The target is the signal transduction histidine kinase dimerisation/phosphoacceptor domain-containing protein from Glaciecola.

Target sequence: MNSLQQRVHDIRKPLNTISMQAELIKILSHANDTSLKVEEASNKIIFSAKHCSDLLQDLYEEIECLAAKPSASSKDR

Starting antibody Fv, with heavy (H:) and light (L:) chains each numbered sequentially: VH: EVQLQQSGPELVKPGASVKMSCKASGYTLTNSYSHWVKQKPGQGLEWIGYINPSSGYTKYNEKFKGKATLTSDKSSSTAYMELSSLASEDSAVYYCAREDYLTNKLYWGQGTLVTVSA VL: NIMMTQSPSSLAVSAGEKVTMSCKSSQSLFNGLLGKIFLAWYQQKPGQSPKLLIYWASKRESGVPDRFTGSGSGTDFTLTISSVQAEDLAVYYCHQEGRRMTFGGGTKLEIK

Backbone model:
Amino acid sequence: MNSLQQRVHDIRKPLNTISMQAELIKILSHANDTSLKVEEASNKIIFSAKHCSDLLQDLYEEIECLAAKPSASSKDR
Amino acid sequence: EVQLQQSGPELVKPGASVKMSCKASGYTLTNSYSHWVKQKPGQGLEWIGYINPSSGYTKYNEKFKGKATLTSDKSSSTAYMELSSLASEDSAVYYCAREDYLTNKLYWGQGTLVTVSA
Amino acid sequence: NIMMTQSPSSLAVSAGEKVTMSCKSSQSLFNGLLGKIFLAWYQQKPGQSPKLLIYWASKRESGVPDRFTGSGSGTDFTLTISSVQAEDLAVYYCHQEGRRMTFGGGTKLEIK
Repeated sequence: MNSLQQRVHDIRKPLNTISMQAELIKILSHANDTSLKVEEASNKIIFSAKHCSDLLQDLYEEIECLAAKPSASSKDR
Repeated sequence: EVQLQQSGPELVKPGASVKMSCKASGYTLTNSYSHWVKQKPGQGLEWIGYINPSSGYTKYNEKFKGKATLTSDKSSSTAYMELSSLASEDSAVYYCAREDYLTNKLYWGQGTLVTVSA
Repeated sequence: NIMMTQSPSSLAVSAGEKVTMSCKSSQSLFNGLLGKIFLAWYQQKPGQSPKLLIYWASKRESGVPDRFTGSGSGTDFTLTISSVQAEDLAVYYCHQEGRRMTFGGGTKLEIK
């Protein structure tokens, strides 16, 4: 599949955003008059971290649901 | 200040689809979830789902899977909801709401009235 | 998924009286990352969209009169209106903040 692989891909998007914004902050730290840009990049990191946390909770709930159900979906479906 | 403007009321026939919009001003929509909520006359608030406009990720209340489709357009700061296969039980006011991720405050649109009438 | 249960479903009081309404959640609403309780109270007057009164269980939103007080922790929460006024005619909703917007069924307040 499958839905778990899709969850992993979904989580990587905000992780990539966090990395890119952190690299941007590093670049901005070497320049003057960038406080608004640093704040904007920081806000994107914080929101992306919230989104990661939400997606991990979604993944956790999906795993709990699969563990509670005795039948696995047939792969022929 | 965040302001959410929703599209105008819709009068539609059973079986049709409707697509409504919610435009944010004063903020970019891309740094918050855009939620949608249903309220039938004299009844409570029922969460439909959210979209994260920055990633396109959607999460739906199970009750509304197959009924509602959430999309967004980053360039216009607009979120959309399409309701399909409309029936009388779909007649309601539909709100969009944006969540401030720092304070968890919700900013609400004025609502879009959908009336399904033969 | 978190369930939110409000009581009573409706009540009627005279102006000046104290009103207390309850909200119970099926799980703790404490967010350890922010150190806050993710419970909010909304007021919806007839014909209007919901208006925020209380967030983080007890923090009053700017412009909300002092007569509105939120309290509680864990899974049990209360909204109190110390001296009800005519303009307080509304339905009051508790709401779990965050990923899923879960609302209680509402408490309708009428003024005799």

All structures and binding effects below were computed, and none was tested experimentally.

Introducing H:N31D + H:N52S + H:S55F left predicted affinity essentially unchanged. H:Phe55 traded serine's hydrogen bond to target His51 for packing against Lys13, Pro14, Thr17, Phe47, Ser48 and His51. Meanwhile, H:Ser52 lost asparagine's bond to His51, and H:Asp31 left target Lys44. Gains and losses may have cancelled, and the starting design stayed.

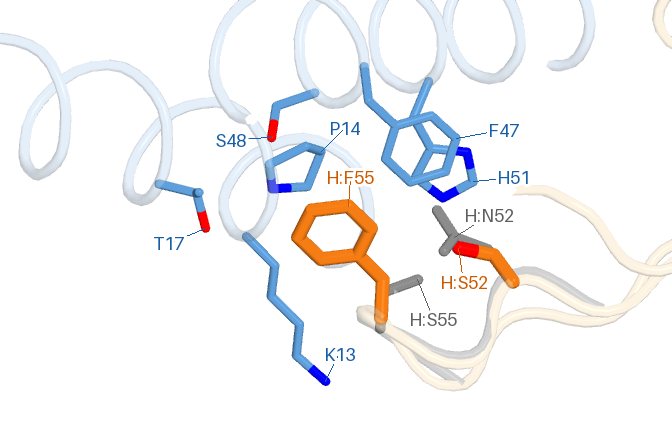
H:S55F and H:N52S near target Pro14, Phe47 and His51, with old side chains gray, new ones orange and target residues blue. The close-ups each come from a single predicted structure, whose polar contacts are dashed; only those that persist from model to model count as bonds in the text.

Under H:Y57D + H:L102I + L:R100L, predicted binding was worse, with no reliable pose. H:Tyr57 had rested against target Asp10, His51 and Leu55 and hydrogen-bonded to Asp58. A short carboxylate probably suited those acidic neighbors poorly, whereas the other replaced residues had made little contact.

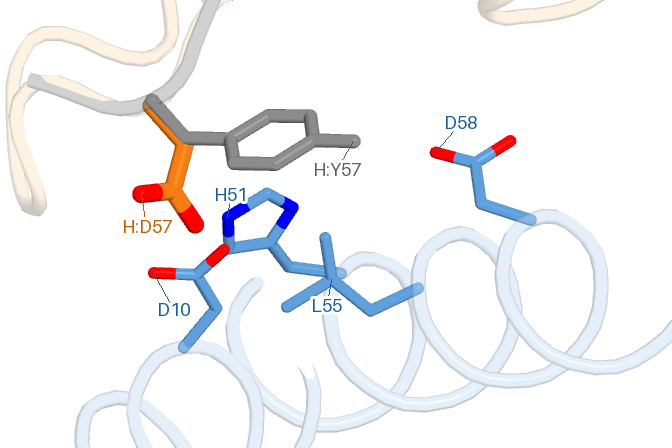
H:Y57D overlaid on the earlier pose, with target Asp10, His51, Leu55 and Asp58.

Following H:Y33F + H:S55L, the modeled complex was far less stable and its arrangement uncertain. Phenylalanine lacks the hydroxyl through which H:Tyr33 had bonded to target His51 and Asp54, and leucine could not keep H:Ser55's bond to His51. Stripping polar partners from that histidine was a plausible cause.

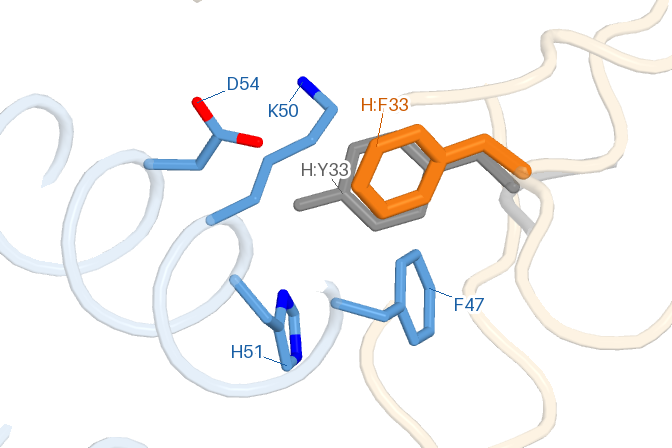
H:Y33F overlaid on the earlier pose, with target Phe47, His51 and Asp54.

With H:S54V + H:Y57N + L:G98Y, the binder was predicted to underperform the best design so far and could not be placed confidently. H:Ser54 had only grazed target Phe47, and L:Gly98 had no consistent contact. Losing the H:Tyr57 ring therefore seemed the likeliest problem, even with a neutral substitute.

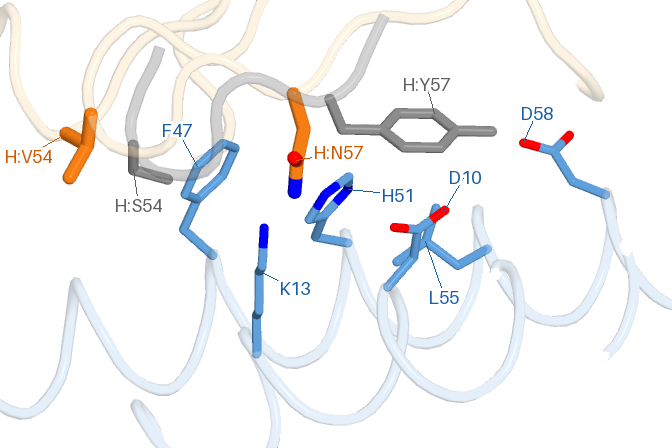
H:Y57N and H:S54V overlaid on the earlier pose, with target Asp10, Phe47, His51 and Leu55.

H:T30Y + H:N31E + H:Y57K was predicted to be strongly detrimental, leaving no dependable pose. Lysine could in principle pair with target Asp10 or Asp58, but offers no flat face for His51 and Leu55. H:Asn31, which had touched target Lys44, also changed, so the cause remained uncertain.

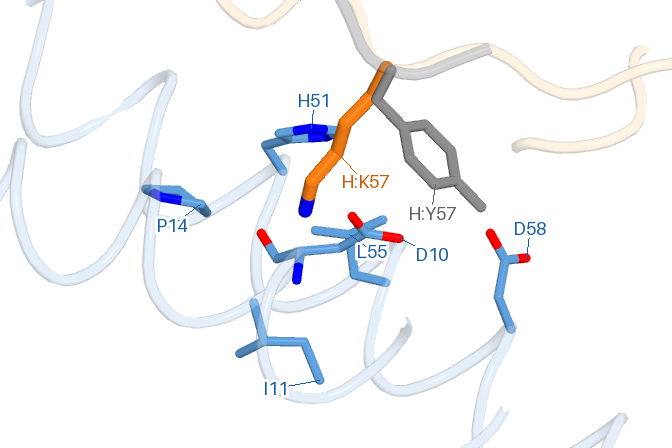
H:Y57K overlaid on the earlier pose, with target Asp10, His51, Leu55 and Asp58.

With H:N52Q + H:L102W + L:R99N, binding was expected to be poorer, and the model found no convincing arrangement. L:Arg99 had formed salt bridges with target Asp58 and Glu61, which a short, neutral asparagine cannot do. Lengthening H:Asn52 may also have disturbed its hydrogen bond to target His51.

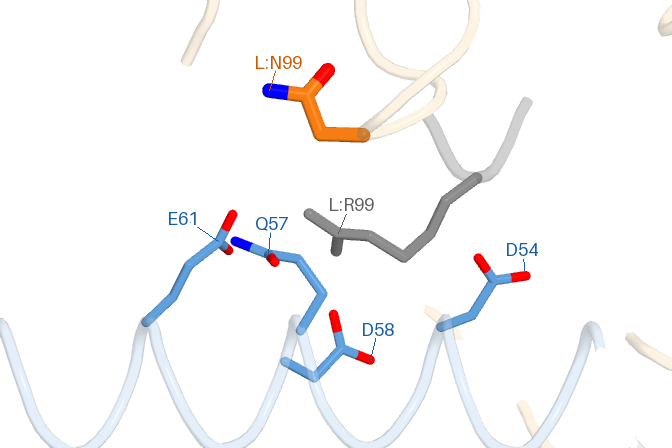
L:R99N overlaid on the earlier pose, with target Asp54, Gln57, Asp58 and Glu61.

Introducing H:S54W + H:Y57D sharply decreased predicted affinity and left the pose unresolved. Aspartate again replaced the H:Tyr57 ring between acidic target residues, and tryptophan may have been too bulky beside target Phe47.

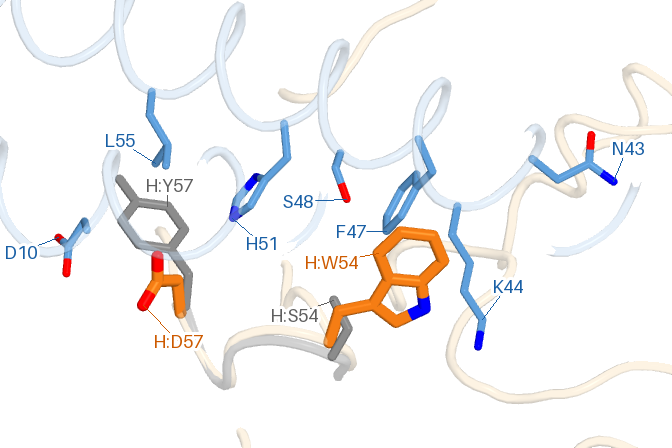
H:Y57D and H:S54W overlaid on the earlier pose, with target Asp10, Lys44, Phe47 and His51.

Under H:S54L + H:S55F + L:L33F, predicted binding was far better, making this the best design so far. H:Leu54 packed against target Lys44 and Phe47, where serine had hardly reached. H:Phe55 gave up serine's hydrogen bond but covered target Lys13, Pro14, Thr17, Ser48 and His51, this time with H:Asn52 intact. L:Phe33 just brushed target Ser53.

The added nonpolar contact probably drove the gain, though no replacement was isolated. H:Tyr57 lost its bond to target Asp58, suggesting that its ring mattered more than its hydroxyl.

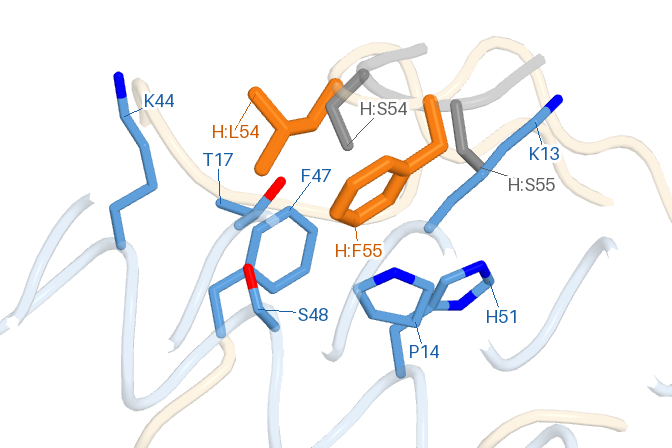
H:S55F and H:S54L with target Lys13, Pro14, Thr17, Lys44, Phe47 and His51.

Following H:Y33V + H:N52G + H:L54F, the complex was predicted to be much less stable, without a trustworthy pose. Valine and glycine could supply neither the hydrogen bonds to target His51 nor the same cover for Phe47. Those losses obscured any effect of enlarging H:Leu54.

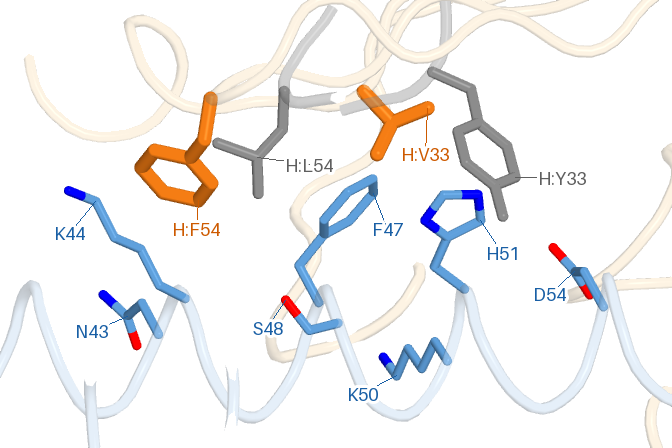
H:Y33V and H:L54F with target Lys44, Phe47, His51 and Asp54.

Carrying L:L29V + L:R100G, the binder was predicted to outperform the best design so far, and took its place. Position L:29 made no steady contact either way, and L:Gly100 surrendered arginine's salt bridge to target Glu61. Elsewhere, L:Glu97 gained a salt bridge to target Lys50, while also nearing the like-charged Asp54. Glycine may have let the loop settle differently, but the contacts did not clearly explain the gain.

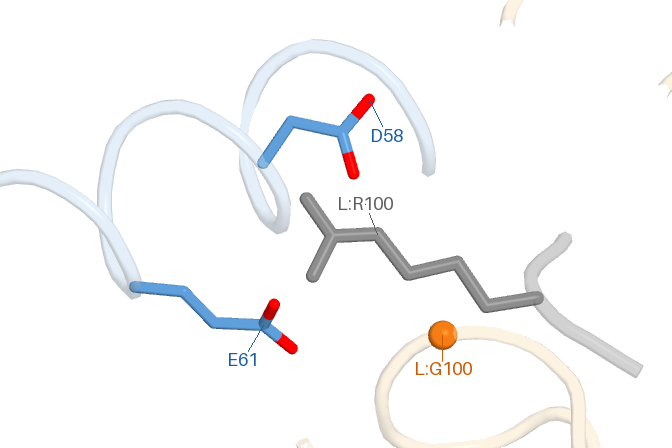
L:R100G with target Asp58 and Glu61.

H:Y57W + H:Y101H + L:F33H was predicted to be highly detrimental, and the binder's placement became uncertain. H:Tyr101 had lain against target Asn43, Ile46, Phe47 and Lys50, and L:Phe33 by now packed on Ala49, Lys50 and Ser53. Smaller, more polar histidines probably covered these surfaces poorly, though tryptophan may have contributed.

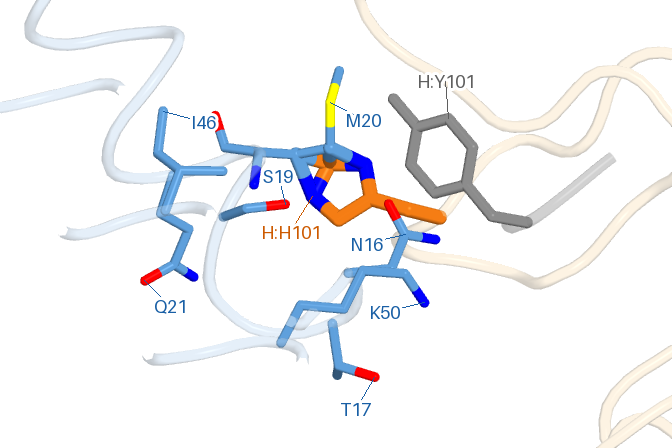
H:Y101H with target residues including Thr17, Met20, Ile46 and Lys50.

With H:F55I + H:Y57W, binding was likely to be far poorer. H:Trp57 kept tyrosine's packing partners, but H:Ile55 only skimmed target Lys13, Pro14, Thr17 and His51. The branched side chain apparently could not span the patch as a ring did. H:Tyr33 also lost its hydrogen bond to target His51, while H:Tyr50 gained one.

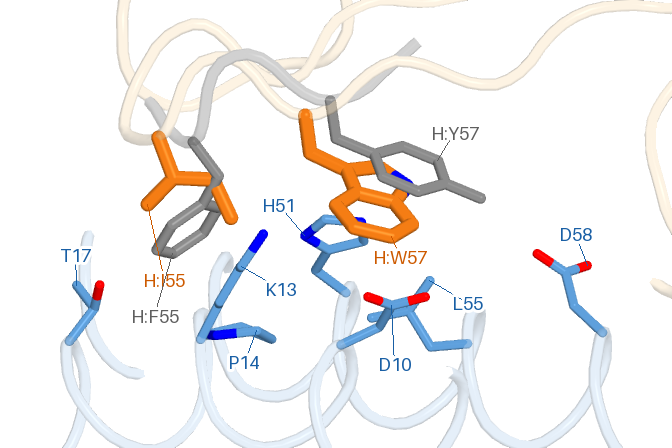
H:Y57W and H:F55I with target Asp10, Pro14, Thr17, His51 and Leu55.

Introducing H:F55W + H:K59R + L:G100R greatly decreased predicted affinity. H:Trp55 kept phenylalanine's contacts and added a hydrogen bond to target Thr17, and H:Arg59 preserved the salt bridge to Asp58. The restored L:Arg100 found no steady partner, and L:Glu97 lost its bridge to target Lys50. That fitted a preference for glycine in this loop, but the contacts hardly explained so large a drop.

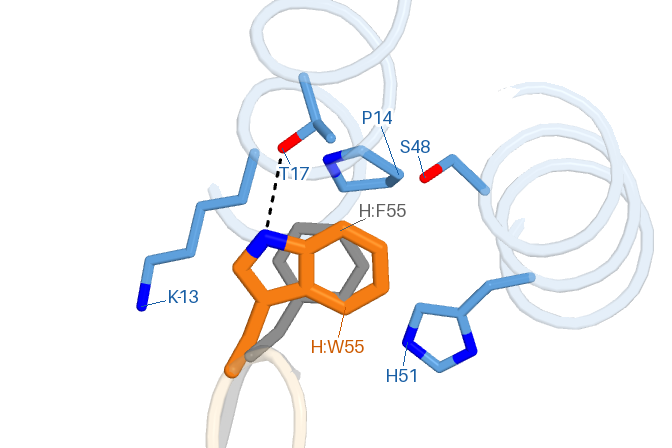
H:F55W with target Lys13, Pro14, Thr17, Ser48 and His51.

Under H:Y27W + H:L54G + L:E97V, predicted binding was worse. H:Gly54 abandoned target Lys44 and Phe47, L:Val97 lost the salt bridge to Lys50, and L:Arg99 lost its bridges to Glu61 and Glu64. Any of these could have mattered, while position H:27 stayed out of contact.

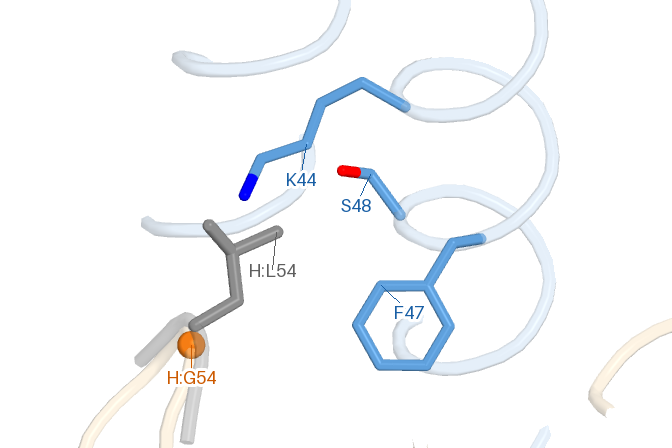
H:L54G with target Lys44, Phe47 and Ser48.

Following H:L29F + H:L102R + L:L34F, the modeled complex was more stable, and the replacements were kept. L:Phe34 packed against target Lys50, which leucine had not steadily reached. An aromatic ring suits lysine's long, positively tipped side chain, so this may explain the gain. H:Phe29 and H:Arg102 made no consistent contact, although indirect effects remained possible.

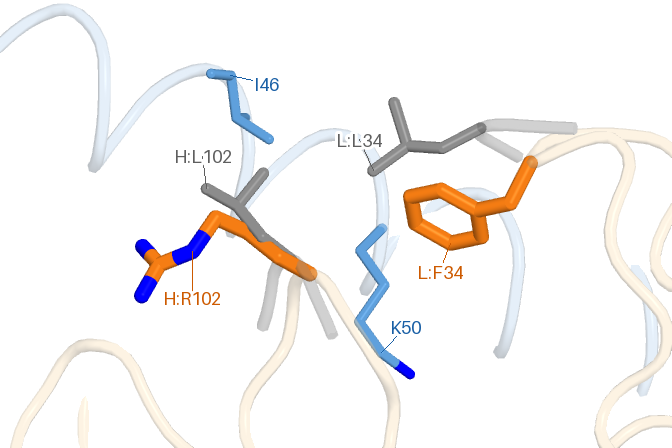
L:L34F and H:L102R with target Ile46 and Lys50.

That last design was the best overall, with a confidently modeled interface and far better predicted binding than the start. It carried H:L29F + H:S54L + H:S55F + H:L102R + L:L29V + L:L33F + L:L34F + L:R100G.

Final sequence: VH: EVQLQQSGPELVKPGASVKMSCKASGYTFTNSYSHWVKQKPGQGLEWIGYINPLFGYTKYNEKFKGKATLTSDKSSSTAYMELSSLASEDSAVYYCAREDYRTNKLYWGQGTLVTVSA VL: NIMMTQSPSSLAVSAGEKVTMSCKSSQSVFNGFFGKIFLAWYQQKPGQSPKLLIYWASKRESGVPDRFTGSGSGTDFTLTISSVQAEDLAVYYCHQEGRGMTFGGGTKLEIK

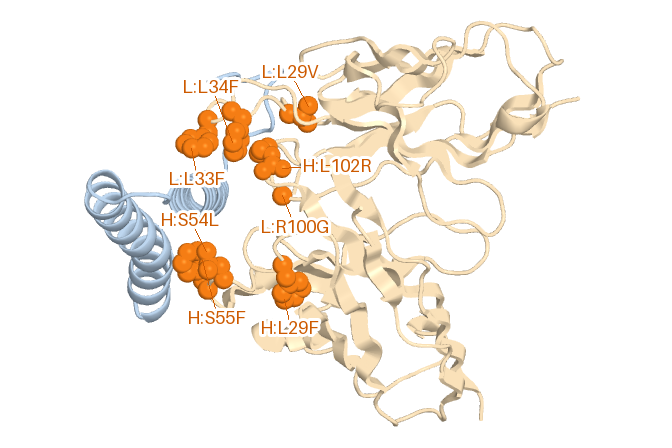
The final complex, with the target pale blue, the binder pale orange and changed side chains as orange spheres.

For this target, the predictions favored surrounding its Phe47 and His51 with close packing and hydrogen bonds. H:Tyr33 and H:Asn52 supplied the bonds, while H:Leu54, H:Phe55, H:Tyr57 and H:Tyr101 supplied nonpolar and aromatic surface. Target Lys50 suited rings at L:33 and L:34, plus a salt bridge from H:Glu99 in the final model. The target's acidic Asp58, Glu61 and Glu64 suited the positive charges of H:Lys59 and L:Arg99, with glycine favored at L:100.

Since the replacements always came in groups, the warnings are tentative. The predictions argued against removing His51's hydrogen-bond partners at H:33 and H:52, swapping H:Tyr57 or H:Phe55 for other side chains, using glycine or large rings at H:54, and neutralizing L:Arg99.